# Sequence variants of an antibody Fv against PTS cellobiose transporter subunit IIB

Target, PTS cellobiose transporter subunit IIB from Lactobacillales: MKRALIICAGGMSSSLIAKKTTDYLQGKGKDIELDATSQSQGAKMIEKDEFDLYLVSPQTKMYFSSLEKAANKKGKPIVNIPPQAYVPIPMGIEKMAKLVENNI

Starting Fv: VH: QVQLVQSGAEVKKPGASVKVSCKASGYTFTDYFINWMRQAPGQGLEWMGWIDPEKGHATYADKFQGRVTFTLDTSISTAYMELSRLRSDDTAVYYCARFDVIHDKQRDYWGQGTLVTVSS VL: DVVMTQSPLSLPVTLGQPASISCRSSQSLLPNISITFFHWYLQKPGQSPQLLIYLVSNRESGVPDRFSGSGSGTDFTLKISRVEAEDVGVYYCMQLYYKPLTFGQGTKLEIK

This is the structural model for those sequences.
Amino acid sequence: MKRALIICAGGMSSSLIAKKTTDYLQGKGKDIELDATSQSQGAKMIEKDEFDLYLVSPQTKMYFSSLEKAANKKGKPIVNIPPQAYVPIPMGIEKMAKLVENNI
Amino acid sequence: QVQLVQSGAEVKKPGASVKVSCKASGYTFTDYFINWMRQAPGQGLEWMGWIDPEKGHATYADKFQGRVTFTLDTSISTAYMELSRLRSDDTAVYYCARFDVIHDKQRDYWGQGTLVTVSS
Amino acid sequence: DVVMTQSPLSLPVTLGQPASISCRSSQSLLPNISITFFHWYLQKPGQSPQLLIYLVSNRESGVPDRFSGSGSGTDFTLKISRVEAEDVGVYYCMQLYYKPLTFGQGTKLEIK
């Protein structure tokens, strides 16, 4: 089981996007699970080193450089989520799943 | 400015095929899905499916599965919809559209529509 | 498939009077989040559909403030406070939370 973590501003759609993307990927036979956390917990969660990929929401893009430093110290990939992938509708979930598969 | 320009009106006989083009400009073609809709005369709008130009993966509404094919020519930023085994009830205006759903906003860009008339 | 049901299907209105269009979805469009992926479109005679109200209640750029949208879950309403001649056309609701994407049947607004 590989795991990816969405680092978000909190609220809105991150938990739903994580769940729908997980369901989509597992429906395709991919052993991948997504979870979500707030930006304020982002560096702490990276330090725990329990994830294989970090995904930074559009709303928290300004924190990318600091989160990237933390992920790099753990040798883990981190990417920005394009806005089109950060919407819990069928088109967005398809884009998010592709982003995860290409980077994990 | 984003623009979608479709090919001109077509008249077809039952059993034939039609291919409608949708040329995109003003943006990076591979970044956004192209949706296809149709509208029979005096009727409502019906979603036919979409294509992701980045990978060429198409999704079709069940009603059209097996009769419609979405294709691309990324070198000229153009999407195509081909509908086969045409029937008279396929007479409609066909639209391509880009739906931008960005967090808390939506932006739509629609082609001008292509009338396809199927008559014997 | 989620069925979007509009009422009325025909709406003759006197200039300057209010108008109201309802749209009901066969399934709730309210996810576990506060965003509802529900839009209103206007198709003027001879034109492509144009986005009017997005995400239930947000007016698209250039849409007059006499247009307003409201609702949640399964029940949605578009209101026009004072109908003008340029408002003539067919109004569609649409949902994009569920696949396939589905539209209402349309409400034809006419000046009587």
């Amino acid at each position: 089981m590989k795991r990816a973590l969405i680092i978000c501003a909190g609220g809105m759609s991150s938990s739903l996007i994580a769940k729908k993307t997980t369901d989509y990927l597992q429906g395709k036979g991919k052993d991948i699970e997504l979870d979500a956390t707030s930006q304020s917990q982002g560096a702490k969660m990276i330090e725990k080193d329990e994830f294989d990929l970090y995904l930074v929401s559009p709303q928290t893009k300004m924190y990318f450089s600091s989160l990237e430093k933390a992920a790099n110290k753990k040798g883990k990939p981190i990417v920005n989520i394009p806005p089109q992938a950060y919407v819990p509708i069928p088109m967005g979930i398809e884009k998010m799943a592709k982003l995860v598969e290409n980077n994990i | 400015q984003v623009q979608l320009v479709q090919s001109g009106a077509e008249v077809k006989k039952p059993g034939a095929s039609v291919k409608v083009s949708c040329k995109a400009s003003g943006y990076t073609f591979t970044d956004y899905f192209i949706n296809w809709m149709r509208q029979a005369p005096g009727q409502g709008l019906e979603w036919m499916g979409w294509i992701d130009p980045e990978k060429g993966h198409a999704t079709y509404a069940d009603k059209f599965q097996g009769r419609v094919t979405f294709t691309l020519d990324t070198s000229i930023s153009t999407a195509y919809m081909e509908l086969s085994r045409l029937r008279s009830d396929d007479t409609a205006v066909y639209y391509c559209a880009r739906f931008d759903v960005i967090h808390d906003k939506q932006r739509d860009y629609w082609g001008q529509g292509t009338l396809v008339t199927v008559s014997s | 498939d989620v069925v979007m049901t509009q009422s009325p299907l025909s709406l003759p209105v006197t200039l300057g009077q209010p108008a109201s269009i309802s749209c009901r979805s066969s399934q709730s469009l309210l996810p576990n989040i506060s965003i509802t992926f529900f839009h209103w479109y206007l198709q003027k005679p001879g034109q492509s559909p144009q986005l009017l109200i997005y995400l239930v209640s947000n007016r698209e750029s250039g849409v007059p403030d006499r247009f307003s949208g409201s609702g949640s879950g399964t029940d949605f309403t578009l209101k026009i406070s004072r109908v003008e001649a340029e408002d003539v056309g067919v109004y569609y609701c649409m949902q994009l939370y569920y696949k396939p994407l589905t539209f209402g049947q349309g409400t034809k607004l006419e000046i009587k």

Binder residues carry the prefix HC (heavy chain) or LC (light chain), and unprefixed residues belong to the target. Numbering is sequential along each chain.

The site centres on a hydrophobic stretch of the target, V87, P88, I89, P90 and M91. Around it lie P83 and Q84, the charged helical residues E94, K95 and K98, and a second helical patch of M12, S13, L16 and K20. Structures and binding effects alike are computed, not measured, and reflect how a predictive model rates each interface.

Step 1. HC K55F in CDR-H2 and HC H103L in CDR-H3 are together predicted to boost binding over the start, and become the running best. The phenylalanine keeps the lysine's contact with K98 and also reaches N102, plausibly easing repulsion between like charges. The histidine only grazes Q59, whereas the leucine lies loosely against S13, Y86, V87 and P88. Either change could supply the gain.

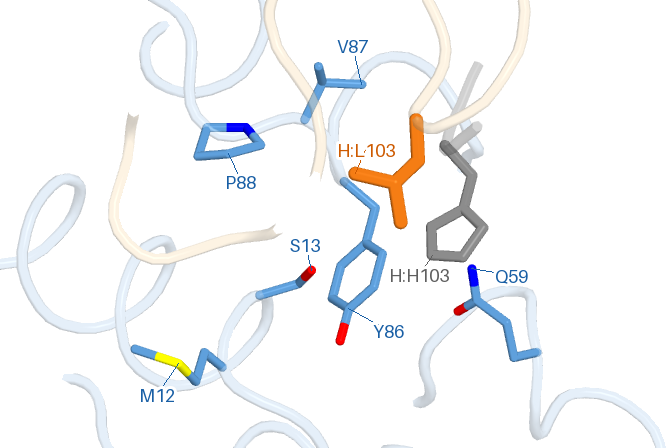
HC H103L, with the old side chain gray, the new one orange, and target M12, S13, Q59, Y86, V87 and P88 blue. Throughout, dashed lines are the polar contacts of just the one model drawn; the text goes by what most predictions agree on, which may be fewer bonds.

Step 2. LC F37L in CDR-L1 ranks far lower than the running best and is dropped. The phenylalanine covers V87, P88 and I89, while the leucine variant cannot be placed on the target with confidence. A smaller, branched side chain probably fails to span this hydrophobic loop.

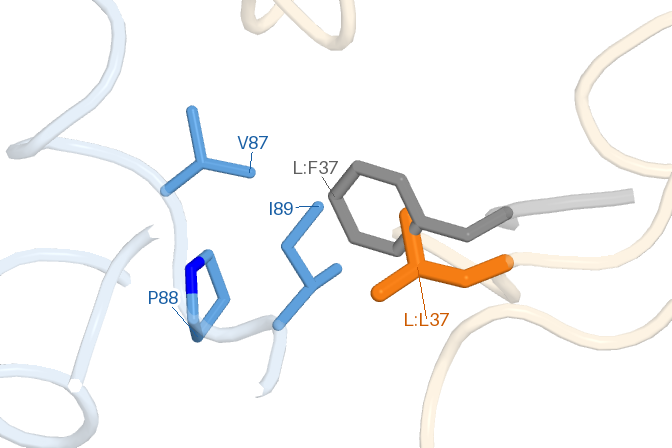
LC F37L with target V87, P88 and I89.

Step 3. For HC F33K in CDR-H1, the predicted effect is negative, and the running best stands. The phenylalanine rests against M91, E94 and K95. Lysine retains M91 and forms a salt bridge with E94, but loses K95. The ion pair may not repay the cost of partly burying a positive charge near another lysine.

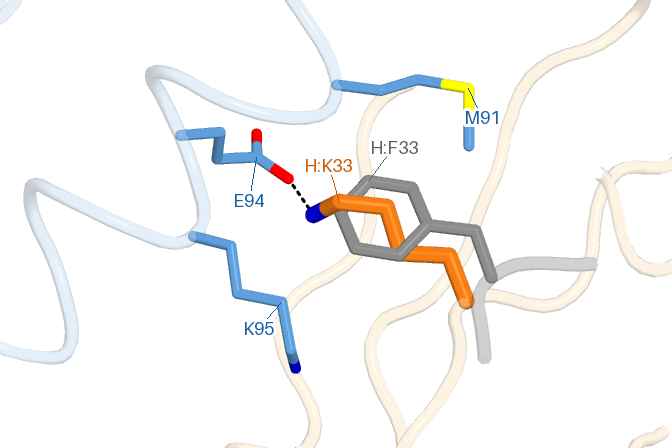
HC F33K with target M91, E94 and K95.

Step 4. HC F55Y and HC H57L in CDR-H2, with LC Y97W in CDR-L3, outperform the running best in silico and are carried forward. HC Y55 stays on K98 without reaching N102, and HC L57 packs against E94 where histidine made a hydrogen bond. LC W97 trades the tyrosine's hydrogen bond to K20 for packing across L16, K20, P88 and I89. More nonpolar contact may help, but the step does not separate the three changes.

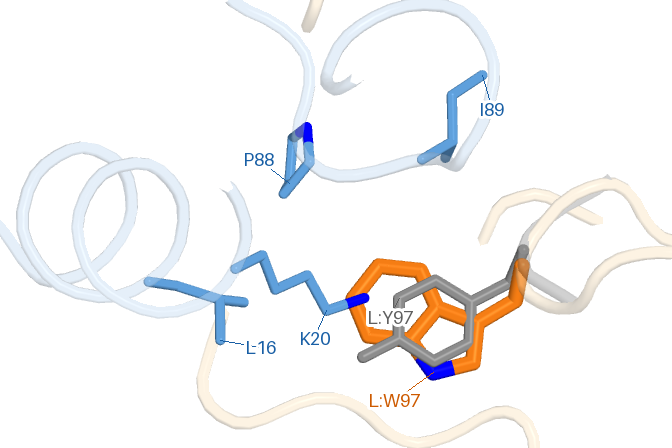
LC Y97W with target L16, K20, P88 and I89.

Step 5. HC F33L with HC L103K is inferior by the score and is not kept. HC L33 holds M91 but gives up E94 and K95, and HC K103 has no stable partner where leucine brushed S13, Q59 and Y86 to P88. LC I33 also loses M12. Reduced packing and a charge beside a hydrophobic loop are both possible causes.

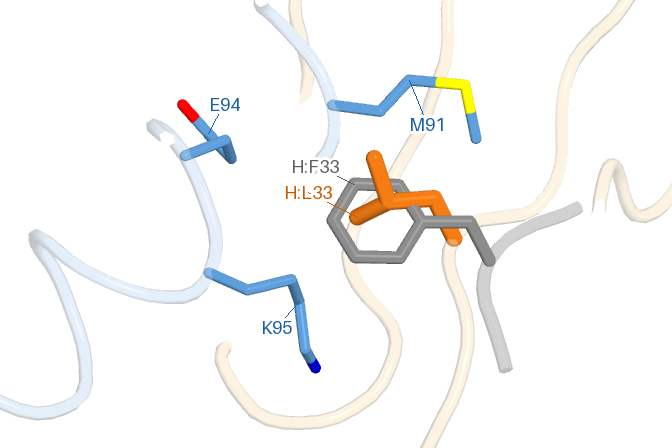
HC F33L with target M91, E94 and K95.

Step 6. HC L103D alone is predicted to diminish binding, so the leucine stays. Aspartate keeps none of the leucine's light contacts with S13, Q59, Y86, V87 and P88. Even this marginal position appears sensitive to charge, perhaps because a carboxylate is costly to desolvate next to a largely nonpolar surface.

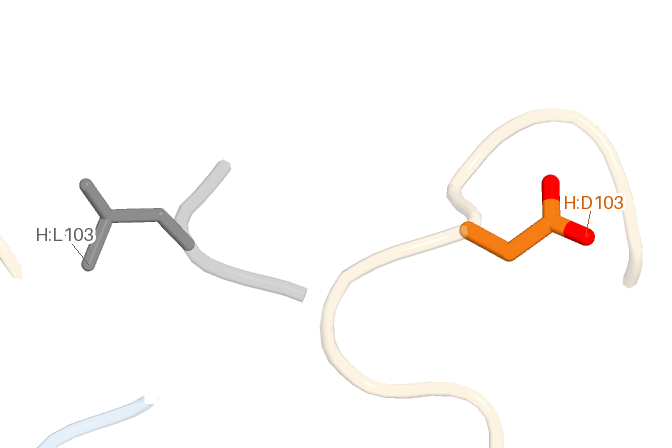
HC L103D, with the old binder laid onto the new pose and no target residue close enough to draw.

Step 7. HC W50R in CDR-H2 with LC K99F in CDR-L3 underperforms severely in silico and is discarded. In the running best, HC W50 lies against P90 and M91 and hydrogen bonds to E94, while LC K99 touches P90. The variant yields no reliable pose. Replacing a broad indole with a flexible cation is a plausible cause, although the LC change may contribute.

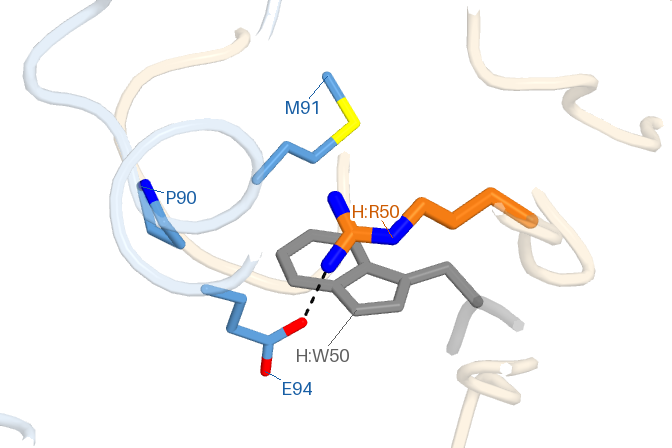
HC W50R with target P90, M91 and E94.

Step 8. The predicted effect of HC I102S in CDR-H3 is positive, and the variant becomes the running best. Isoleucine packs against P83, whereas serine only skims P83, Q84 and V87. Its neighbours, however, gain hydrogen bonds to Q84, one from HC D100 and one from the backbone of HC V101. The smaller residue may let the loop settle into a position that permits these bonds.

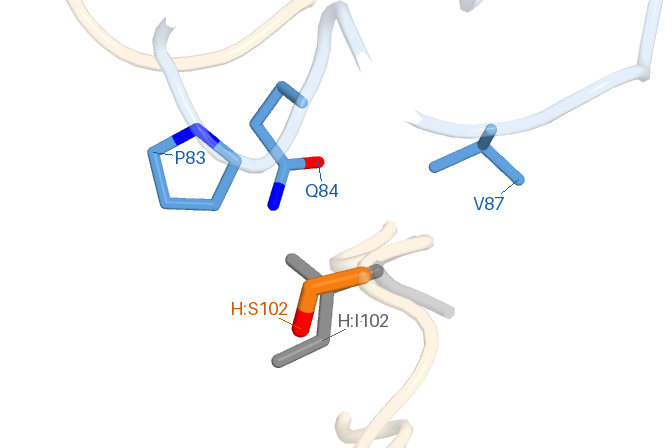
HC I102S with target P83, Q84 and V87.

Step 9. HC F33N, HC D100R and HC V101F together rank much lower, and none is retained. HC N33 hydrogen bonds to K95 but leaves M91, and HC R100 finds no lasting contact. HC F101 packs against Q84, V87 and M91, without the valine's contact with I89. Both CDR-H3 hydrogen bonds to Q84 disappear, as do the HC Y32 contact with Q84 and the HC E54 salt bridge to K95. A new backbone hydrogen bond between HC D31 and Q84 apparently cannot compensate.

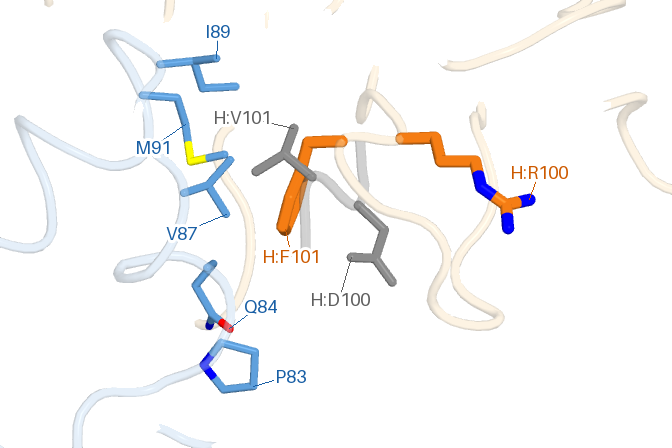
HC V101F and HC D100R with target P83, Q84, V87, I89 and M91.

Step 10. HC W50Y, HC Y55L and LC L96Y are jointly predicted to diminish binding and are set aside. HC Y50 preserves the M91 contact and the hydrogen bond to E94, but no longer covers P90. HC L55 touches K95 as well as K98, and LC Y96 in CDR-L3 sits more firmly on I89. Elsewhere, LC K99 gains a salt bridge to E94, while HC V101 loses M91 and LC W97 loses I89. The losses on the hydrophobic stretch may outweigh the gains.

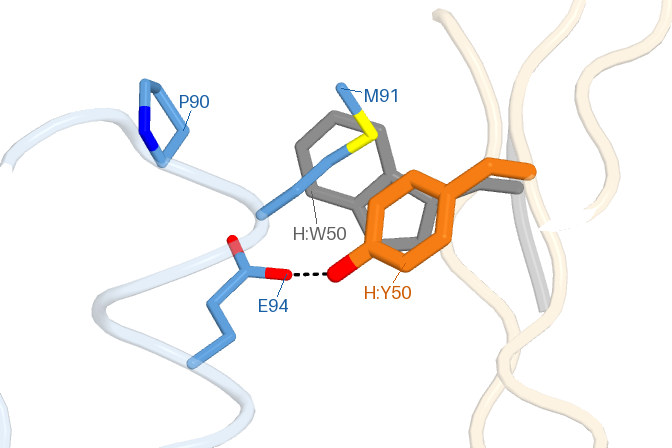
HC W50Y with target P90, M91 and E94.

Step 11. HC L103D with LC I33N in CDR-L1 ranks lower, leaving the running best in place. The aspartate exchanges packing on V87 for a hydrogen bond to S13, and the asparagine keeps M12 but not L16. HC V101 also loses M91. Since HC L103D is unfavorable alone in step 6, it could account for this result without any cost from the LC change.

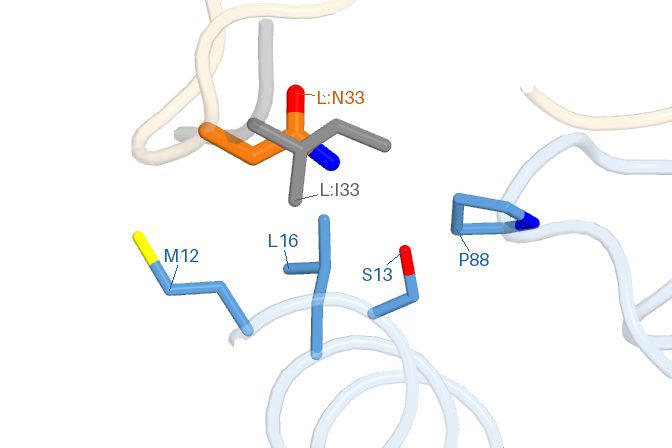
LC I33N with target M12, S13, L16 and P88.

Step 12. HC L103P, LC N32H and LC K99H have a roughly neutral predicted effect and are not adopted. Proline loosens the contact with V87. LC H32 in CDR-L1 grazes M12 where asparagine grazed M12 and L16, and LC H99 meets P90 as the lysine does. Tolerance of proline suggests that avoiding charge at HC position 103 matters more than close packing.

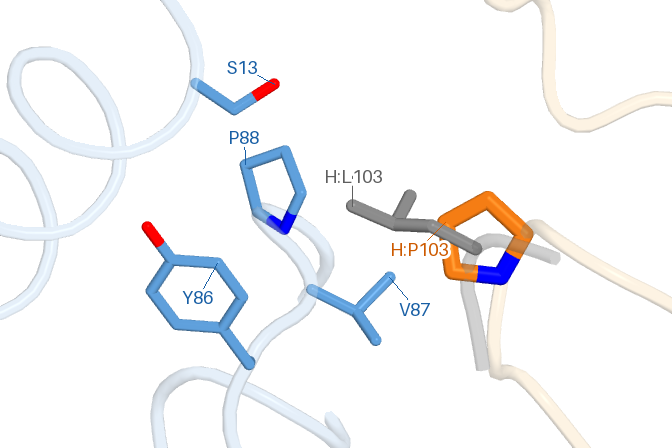
HC L103P with target S13, Y86, V87 and P88.

Step 13. HC W50Y, HC V101W and LC F37H give a variant that is far inferior by the score and is rejected. HC Y50 again loses P90, and LC H37 retains only I89 from the phenylalanine's span of V87 to I89. HC W101 keeps the valine's contacts and adds V87, while HC L57 leaves E94. Thinner coverage of the hydrophobic stretch would agree with steps 2 and 10, though no single change is isolated.

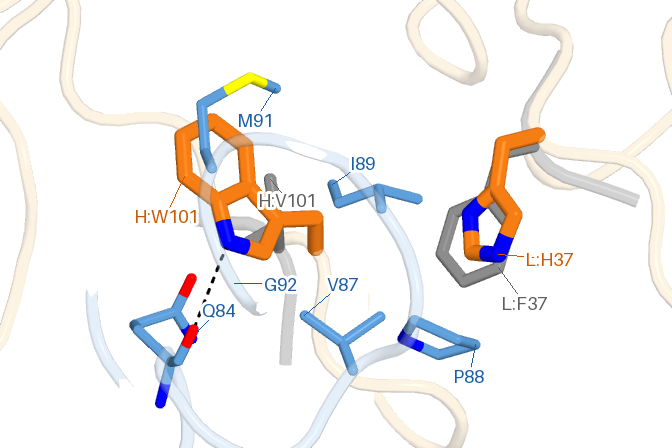
HC V101W and LC F37H with target Q84, V87, P88, I89, M91 and G92.

Step 14. HC F33E with LC W97L ranks about level with the running best, which is kept. Glutamate holds M91, loses K95 and hydrogen bonds to Q84, while leucine only brushes the K20, P88 and I89 surface that tryptophan covers. HC F99 and HC S102 gain backbone hydrogen bonds to Q84, perhaps offsetting the bonds lost from HC D100 to Q84 and from HC W50 to E94. In this setting, HC position 33 does not need a ring.

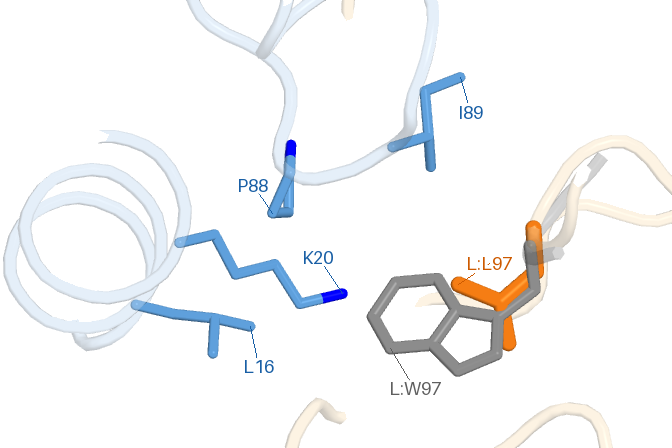
LC W97L with target L16, K20, P88 and I89.

Step 15. For HC Y32R in CDR-H1 with HC D100S, the predicted effect is strongly negative, and neither is kept. Arginine lies against Q84 as the tyrosine does, but serine makes no persistent contact, and the hydrogen bonds from HC positions 100 and 101 to Q84 both vanish. This echoes step 9 and points to the bonding around Q84, although the added positive charge may also matter.

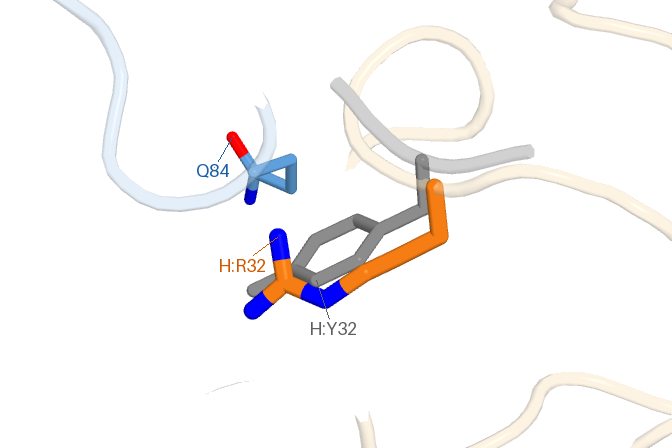
HC Y32R with target Q84.

Step 16. LC W97Q leaves predicted binding essentially unchanged and is not carried forward. Tryptophan packs against K20, P88 and I89, whereas glutamine makes only glancing contact with I89 and P90. LC L96 picks up I89, and LC F37 loses P88. The tryptophan's broad footprint thus seems to add little, or to be readily compensated.

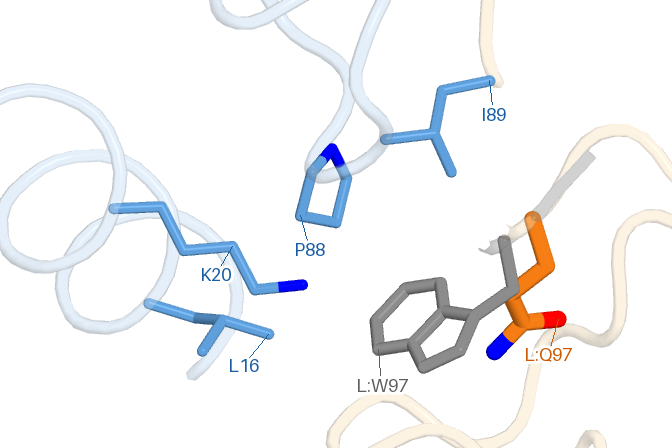
LC W97Q with target L16, K20, P88 and I89.

Step 17. HC T30L in CDR-H1 with LC W97Q performs on a par with the running best in silico and does not replace it. Threonine and leucine both sit at the edge of contact with K95, and the glutamine reproduces the shifts of step 16. HC position 30 appears too peripheral for this change to register.

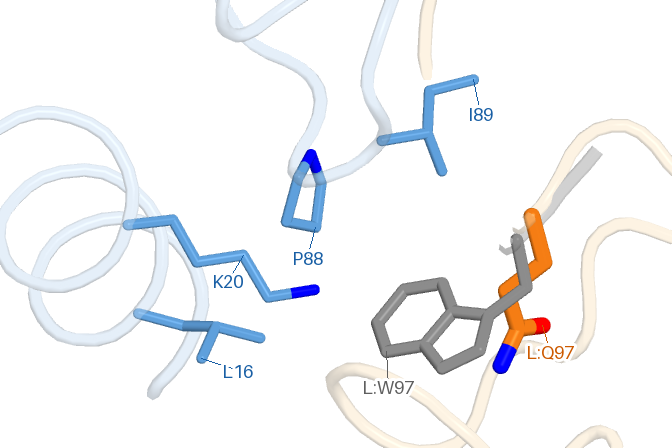
LC W97Q with target L16, K20, P88 and I89.

Step 18. LC I33Q is about equivalent by the score, and the running best stands. Isoleucine contacts M12 and L16, and glutamine only M12. Packing against L16 from this position therefore looks dispensable.

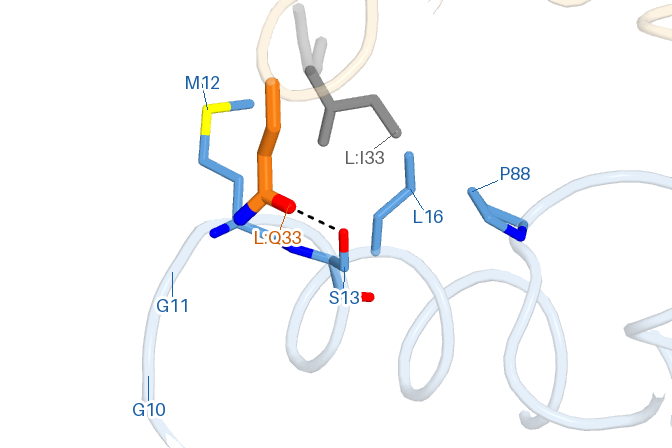
LC I33Q with target G10, G11, M12, S13, L16 and P88.

The best design overall is that of step 8, which ranks far higher than the start and has a confidently predicted interface. It carries HC K55Y, HC H57L, HC I102S, HC H103L and LC Y97W.

Final Fv: VH: QVQLVQSGAEVKKPGASVKVSCKASGYTFTDYFINWMRQAPGQGLEWMGWIDPEYGLATYADKFQGRVTFTLDTSISTAYMELSRLRSDDTAVYYCARFDVSLDKQRDYWGQGTLVTVSS VL: DVVMTQSPLSLPVTLGQPASISCRSSQSLLPNISITFFHWYLQKPGQSPQLLIYLVSNRESGVPDRFSGSGSGTDFTLKISRVEAEDVGVYYCMQLWYKPLTFGQGTKLEIK

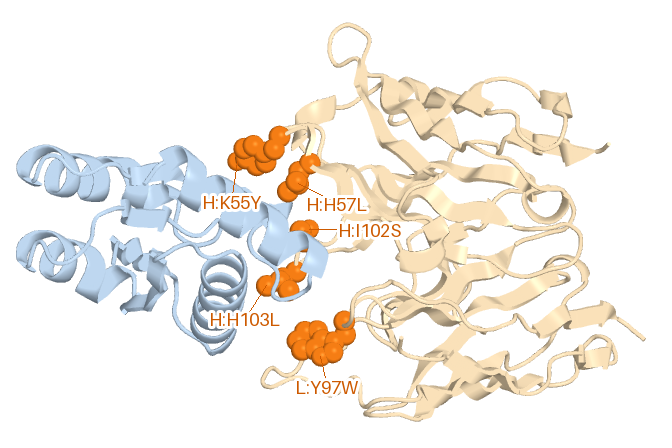
The final complex, with the target pale blue, the binder pale orange and side chains that differ from the start as orange spheres.

The predictions favor a binder that covers the target's V87 to M91 stretch with large, nonpolar aromatic surfaces: phenylalanine at LC 37 and, on evidence from combined changes only, tryptophan at HC 50. HC V101 adds packing on I89 and M91. They also favor hydrogen bonds from CDR-H3 to Q84, supplied by HC D100 and the HC V101 backbone when a small serine occupies HC 102, with HC Y32 packing alongside. On the charged helix, the preferred design pairs acidic HC D52 and HC E54 with K95, and lays uncharged HC Y55 and HC L57 against K98 and E94.

HC 103 fares best with a nonpolar residue. HC 33 accepts phenylalanine or, in one combination, glutamate, while LC 33 and LC 97 tolerate glutamine despite the lost contacts. The predictions disfavor lysine at HC 33, charge at HC 103, smaller or more polar residues at LC 37 and HC 50, and changes that strip the CDR-H3 hydrogen bonds from Q84 without forming new ones from that loop.